Exploring a nanobody's interface with a cupin domain

The target is a Cupin 2 conserved barrel domain-containing protein from Pseudomonadota, or possibly one domain of it: MLKEEFFAGLEADDFAPAVSIERPVGYAMGEHQHDFDARALIIAGQITLQVAGIATTYSVGDVFRLAAGTPHHESAGPDGVTFLSGRRTQAV

The starting binder is a nanobody (VHH): EVQLLESGGGEVQPGGSLRLSCAASGFTFSSNAMSWYRQAPGKQREWVSTITKRDRAYYAESVKGRFTISRDNAKNTLYLQMSSLRAEDTAVYYCAKRKSPGGFPDDEKDFYWGQGTLVTVKP

The predicted pose of the binder on its target:
Amino acid sequence: MLKEEFFAGLEADDFAPAVSIERPVGYAMGEHQHDFDARALIIAGQITLQVAGIATTYSVGDVFRLAAGTPHHESAGPDGVTFLSGRRTQAV
Amino acid sequence: EVQLLESGGGEVQPGGSLRLSCAASGFTFSSNAMSWYRQAPGKQREWVSTITKRDRAYYAESVKGRFTISRDNAKNTLYLQMSSLRAEDTAVYYCAKRKSPGGFPDDEKDFYWGQGTLVTVKP
Repeated sequence: MLKEEFFAGLEADDFAPAVSIERPVGYAMGEHQHDFDARALIIAGQITLQVAGIATTYSVGDVFRLAAGTPHHESAGPDGVTFLSGRRTQAV
Repeated sequence: EVQLLESGGGEVQPGGSLRLSCAASGFTFSSNAMSWYRQAPGKQREWVSTITKRDRAYYAESVKGRFTISRDNAKNTLYLQMSSLRAEDTAVYYCAKRKSPGGFPDDEKDFYWGQGTLVTVKP
């Protein structure tokens, strides 16, 4: 997915503007969850998410999506990862 | 029922201009982002441009500076002004509306599509 297409989709779906996030080689986080919807475009390296026992590796150009309250593990690939991340919290 | 009807396609010489229109009905037009996609023969459909409900415009790098997306909410009409057209712009152009605001759009089934209008830029 192209960066501009990703940004347009974030705004169209009322996500906050994307921020760049970097994780170094060896980064891993055990099971956790967020109270927001997450949508991220990989721009360098790789990240692996494990959701409901299924691991998926996202590479440059891939988008990962996590609905609010989704338990997951995450780990960076052998070269770390950089991704553009948008979040959306439910409005009252 | 959502309906999207594209028009304004045709043949044009390189460097020429065309204006595409998309008449929309069946939803609150002003409250929705609208997009243009295109599909060249033998290729996958590709994103061209999106205009948000706040009238912010986004463009694919290949068309930036040459194409302008706009909308007229009083007429429920989306436009694409194309200029400096090149042979590589030859495609069927589609108007698109997301099926669910706030969802996770990741493929063609997440959009309503028009029937398309053919743009041919002569060699």

The target site combines a helical stretch (E4, E5, F7, A8, E11, A12, D13), strand residues (D37, A38, R39, R65, L66, R88) and loop residues (D14, F15, A67). The binder's framework and CDR2 meet the acidic stretch from target E4 to D14, while CDR3 reaches target D13 and the arginines.

All structures and binding outcomes here come from computation, and none has been measured. Numbering runs sequentially along each chain rather than following an antibody scheme. Each candidate carries replacements in the best binder so far, the incumbent, and is compared with it.

1. Y58→N replaces a CDR2 tyrosine that rests against target F7, A8 and E11 and hydrogen-bonds to E11. The change is predicted to destabilize the complex. No reliable pose emerges, but asparagine may be too short to cover this face of the helix. The starting design remains the incumbent.

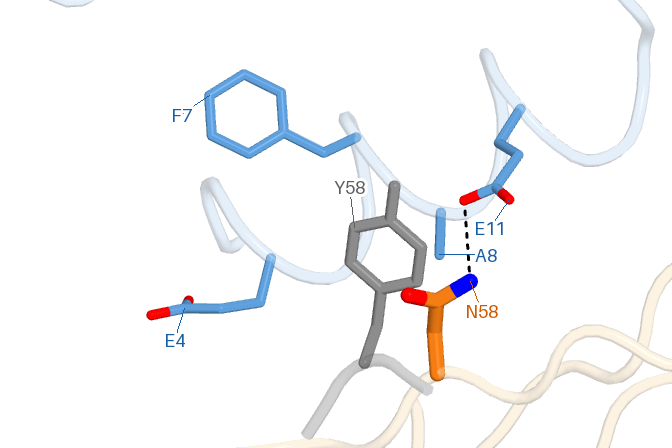
Y58→N is shown with the old side chain in gray, the new one in orange, and target E4, F7, A8 and E11 in blue. In every panel, a dashed line is a polar contact in that particular model; a bond that most other predictions lack is treated as absent in the text.

2. R98→K alters a CDR3 residue that forms a salt bridge with target D13. This candidate is predicted to stabilize the complex and becomes the incumbent. Lysine keeps the bridge, although it lies near the like charge of target R39. Binder T52 takes over from A33 against target A12, while binder R56 and Y58 lose polar links to target E11. The smaller charged group may fit more easily, but the contacts do not clearly explain the gain.

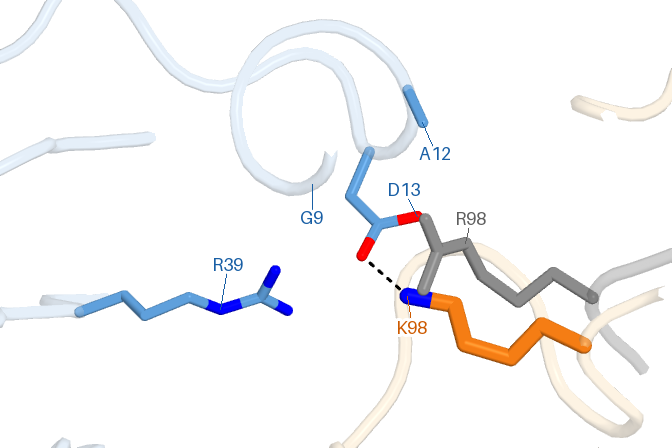
R98→K is shown with target A12, D13 and R39.

3. P101→K replaces a CDR3 proline that only grazes target D13. It is predicted to destabilize the complex, so proline stays. The lysine makes a backbone hydrogen bond to target R39, but binder G102 loses its bond to target D13. Proline may hold the loop in a useful shape, and added positive charge may sit poorly near the target's arginines.

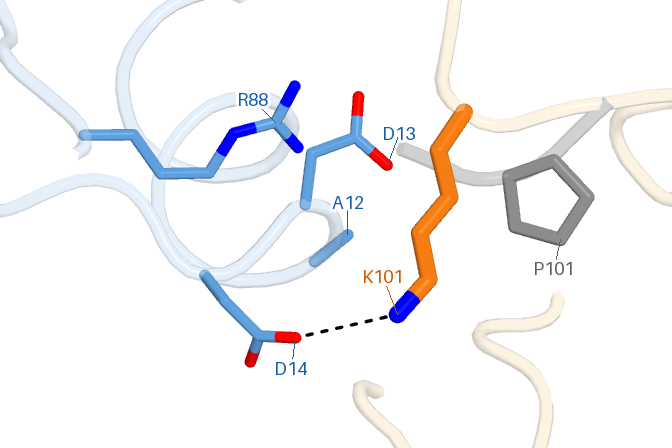
P101→K is shown with target D13, D14 and R88.

4. T50→Y, R54→W and F104→Y come together. In CDR2, T50 touches target A8, while R54 forms salt bridges with target E11 and D14 and bonds to the E11 backbone. In CDR3, F104 lies against target D37, R65 and A67. The combination is predicted to destabilize the complex strongly and is dropped. Its pose is uncertain. Added bulk or lost charge could be responsible.

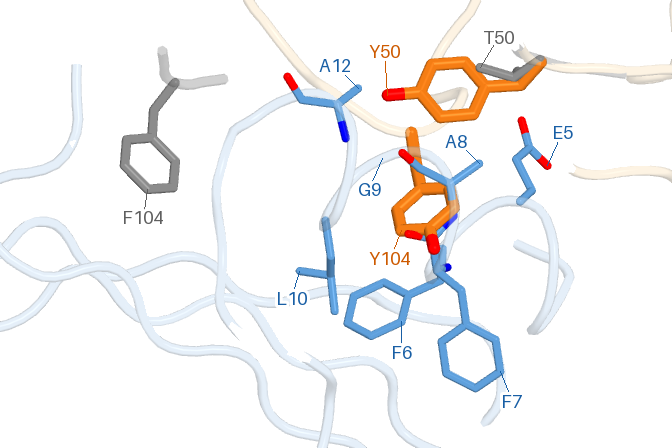
F104→Y and T50→Y are laid onto the earlier design's pose, with target E5, F7, A8 and A12.

5. R54→H changes only the arginine that pairs with target E11 and D14. The replacement is predicted to destabilize the complex, and the incumbent stands. Histidine makes no lasting target contact, although binder R56 and Y58 regain polar links to target E11. Being shorter and mostly neutral, it probably cannot engage this acidic patch as arginine does.

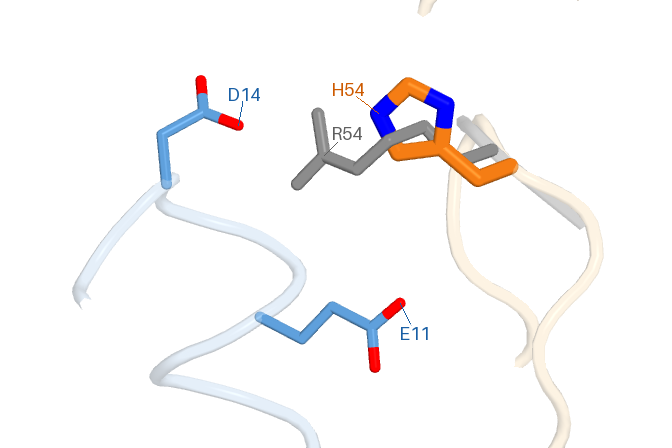
R54→H is shown with target E11 and D14.

6. G102→W, F104→V and P105→Y alter CDR3. The G102 backbone bonds to target D13 and R88, F104 covers target D37, R65 and A67, and P105 brushes R65. Together they are predicted to destabilize the complex, and none is kept. Both new aromatics make only glancing contact, while valine touches target R65 and A67 and adds a backbone bond to R65. Losing the glycine's bonds is a plausible cost, though its effect is not isolated.

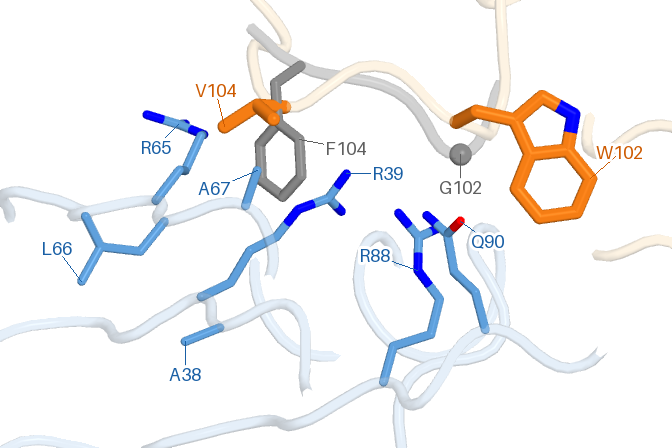
F104→V and G102→W are shown with target R39, R65, A67, R88 and Q90.

7. K53→R and R54→K swap neighboring CDR2 residues that both pair with target D14, with R54 also engaging target E11. The swap is predicted to destabilize the complex and is set aside. Binder R53 keeps the bridge to D14, but K54 finds no steady partner. Net charge is unchanged, which suggests that side-chain reach and shape matter here.

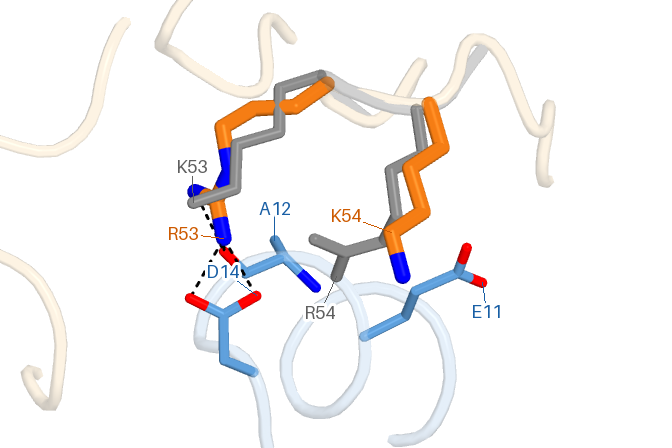
K53→R and R54→K are shown with target E11, A12 and D14.

8. F104→I replaces the ring lying against target D37, R65 and A67. Predicted stability is about unchanged, so the incumbent stays. Isoleucine keeps those contacts and also touches target L66, suggesting that this surface accepts a sizable hydrophobic group without needing an aromatic one.

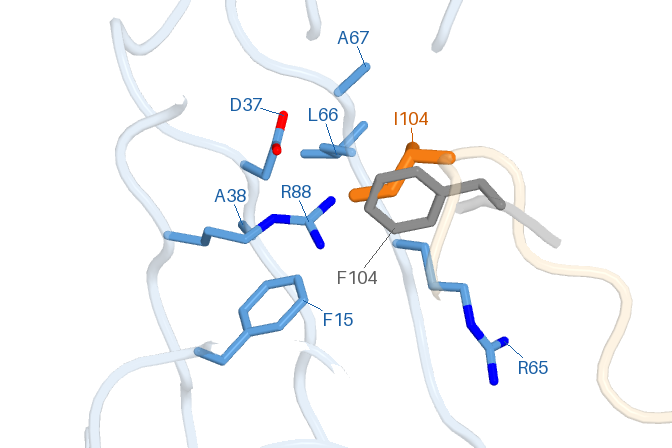
F104→I is shown with target D37, R65, L66 and A67.

9. P105→Q replaces the proline that skims target R65. The candidate is predicted to stabilize the complex and takes over as incumbent. Glutamine itself has no persistent target contact, but backbone hydrogen bonds appear from binder G103 to target R39 and from binder F104 to target R65. Removing proline's constraint may let its neighbors settle against the strands.

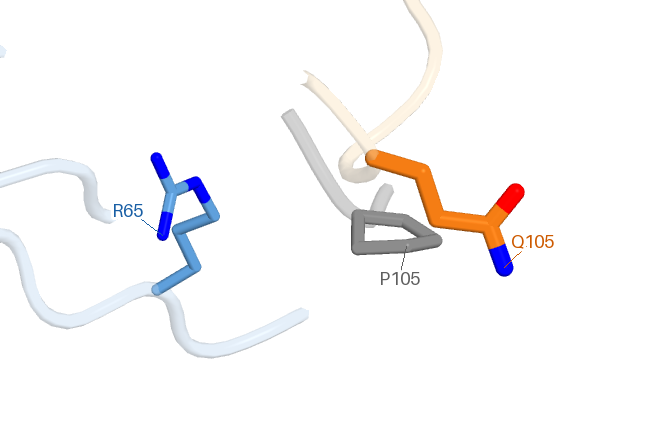
P105→Q is shown with target R65.

10. G103→S and F104→L change those neighbors. Their backbones bond to target R39 and R65 respectively, and F104 also covers target D37 and R65 through A67. The pair is predicted to stabilize the complex, and both are carried forward. Both new residues make backbone bonds to target R39, and leucine nestles against target R65, L66 and A67. Binder D106 and D107 gain salt bridges with target R39 and R65 respectively. A better-seated loop is a likely reason, but neither replacement can be credited alone.

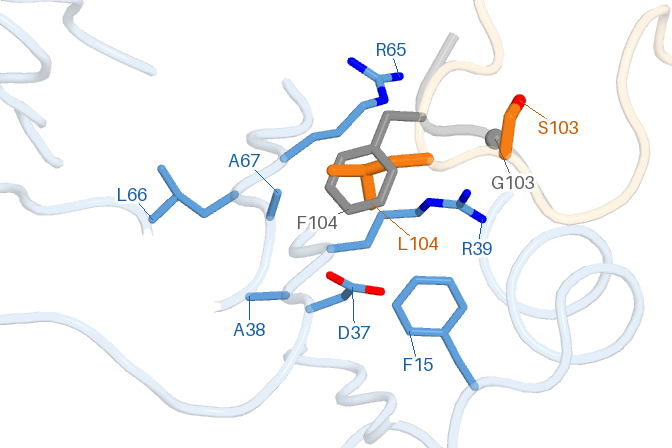
F104→L and G103→S are shown with target R39, R65, L66 and A67.

11. R54→K, S103→G and L104→F change the arginine paired with target E11 and D14 and the residues bonded to target R39. This set is predicted to destabilize the complex greatly, leaving the incumbent in place. All three new residues make only faint contact, and binder D107 loses its bridge to target R65. Undoing the previous gain probably compounds the loss of arginine.

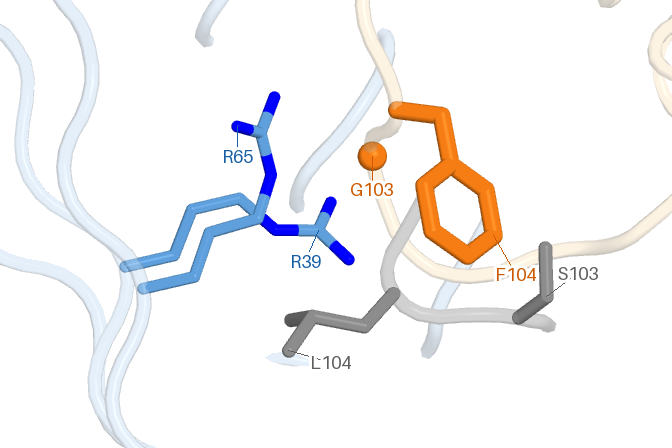
L104→F and S103→G are shown with target R39 and R65, with the old binder laid onto the new pose.

12. K53→G, Y58→V and K98→R involve the lysines bridging to target D14 and D13, and the tyrosine over target F7, A8 and E11. A large destabilization is predicted, and the candidate is discarded. No dependable pose is found. Glycine removes a charge, valine shortens the reach and arginine reverses an earlier gain, so each could contribute.

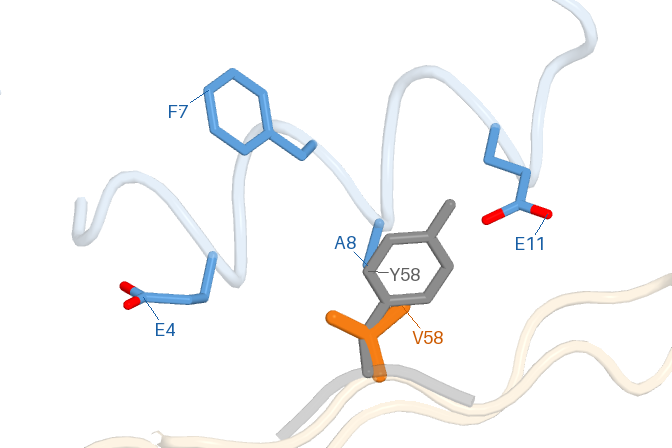
Y58→V is shown with target E4, F7, A8 and E11.

13. K98→H and G102→N replace partners of target D13, with G102 also bonded to target R88. They are predicted to destabilize the complex sharply and are not retained. The binding geometry is unresolved. Histidine would likely weaken the salt bridge, and asparagine may disturb a backbone shape that glycine allows.

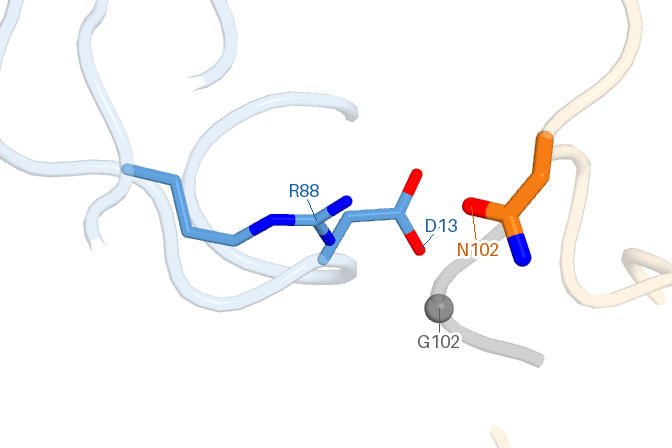
G102→N is laid onto the earlier design's pose, with target D13 and R88.

14. Y58→F and K98→A change the ring over target F7, A8 and E11 and the lysine paired with target D13. The prediction is a much less stable complex, so the incumbent holds. No trustworthy pose is available. Alanine cannot form the salt bridge, which may be the main cost, though the missing tyrosine hydroxyl could also matter.

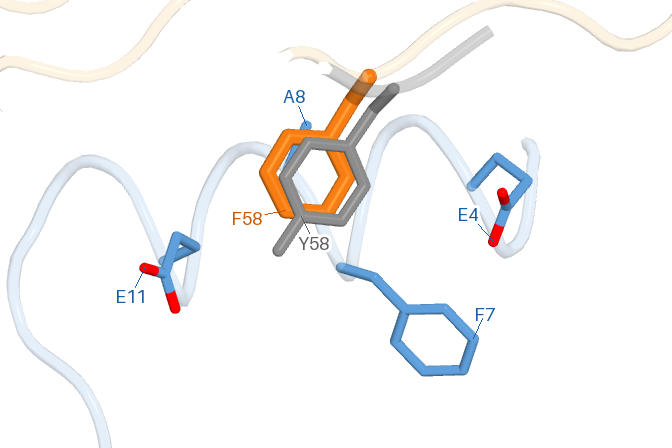
Y58→F is shown with target E4, F7, A8 and E11.

15. R54→K, K98→R and L104→S affect the bridges to target E11, D14 and D13 and the packing against target R65, L66 and A67. The candidate is predicted to destabilize the complex severely and is dropped. Binder K54 only grazes target E11, R98 keeps the D13 bridge, and S104 offers just a backbone bond to target R65. Binder G102 also loses its backbone bonds. Losses in both loops probably add up.

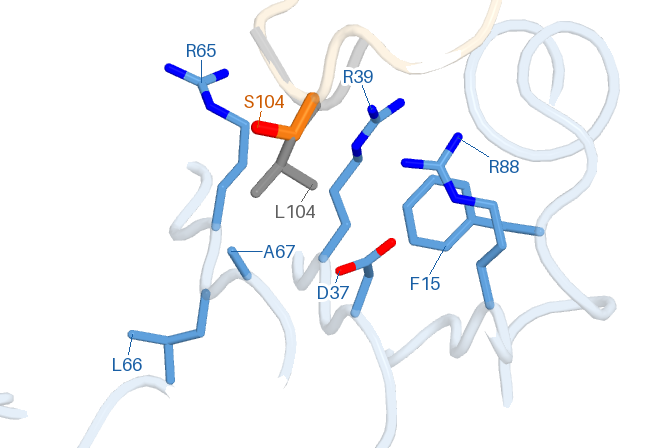
L104→S is shown with target R39, R65, L66 and A67.

16. T52→K, Y59→H and P101→R span CDR2 and CDR3. T52 sits against target E11 and A12, while Y59 and P101 lightly touch target E4 and D13 respectively. These replacements are predicted to destabilize the complex strongly, and none is adopted. The binder cannot be placed with confidence. Lysine may crowd the helix, and losing P101 may again unsettle CDR3.

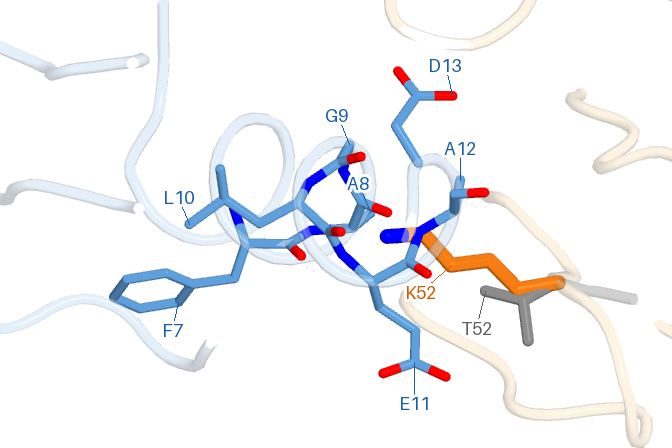
T52→K is laid onto the earlier design's pose, with target A8, E11, A12 and D13.

17. Y58→R, D107→T and E108→R replace the tyrosine over target F7, A8 and E11, the aspartate paired with target R65, and a CDR3 glutamate with no regular target contact. The candidate is predicted to stabilize the complex and becomes the incumbent. Binder R58 preserves the packing and adds salt bridges to target E4 and E11, while binder R54 gives up its links to E11. T107 scarcely reaches target R65, and R108 has no steady partner. Arginine's length and charge plausibly suit the acidic helix, but its contribution is not isolated.

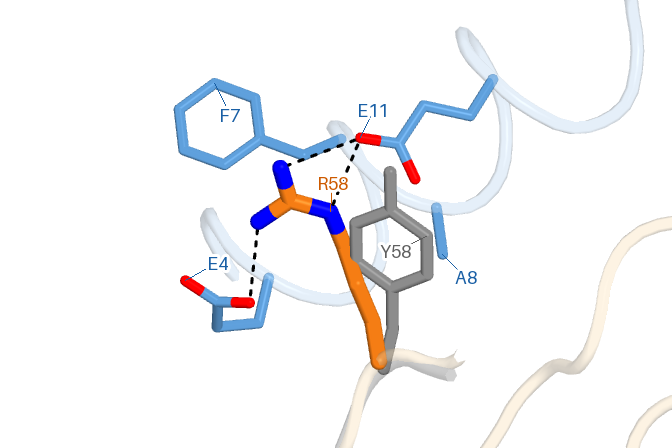
Y58→R is shown with target E4, F7, A8 and E11.

The best design overall carries Y58→R, R98→K, G103→S, F104→L, P105→Q, D107→T and E108→R. It is predicted to form a far more stable complex than the starting design, with a confidently modelled interface.

Its sequence is: EVQLLESGGGEVQPGGSLRLSCAASGFTFSSNAMSWYRQAPGKQREWVSTITKRDRARYAESVKGRFTISRDNAKNTLYLQMSSLRAEDTAVYYCAKKKSPGSLQDTRKDFYWGQGTLVTVKP

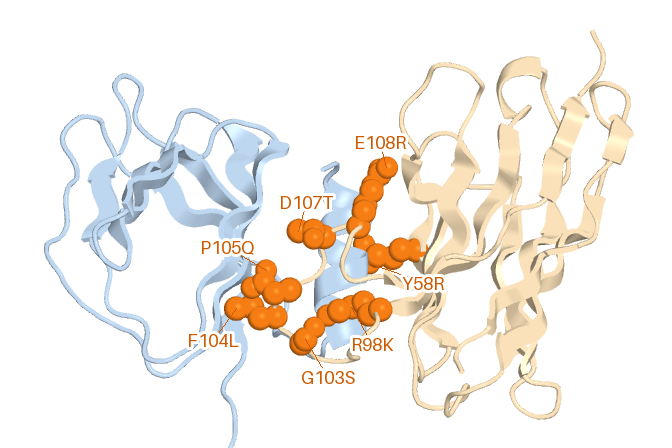
The whole final complex is shown with the target in pale blue, the binder in pale orange, and side chains that differ from the start as orange spheres.

Along the target's acidic stretch, the predictions favor positive side chains matched to their positions: binder R58 for target E4 and E11, binder K53 and R54 for target D14, and lysine rather than arginine at binder position 98 for target D13. The binder's small A33, T50 and T52 lie close against the helix, while framework Y37 and W47 meet it around target E5.

Against the target's strands, they favor a CDR3 that offers backbone hydrogen bonds, with P101 and G102 retained, S103 paired with a hydrophobic L104, glutamine rather than proline at 105, and an acidic D106 for target R39 and R65.

They disfavor a short side chain at binder position 58, replacing R54, and exchanging P101 for a positive residue. On the weaker evidence of combined replacements, they also argue against removing the charge at 98, adding bulk at 50, 52 or 102, and placing a small polar residue at 104.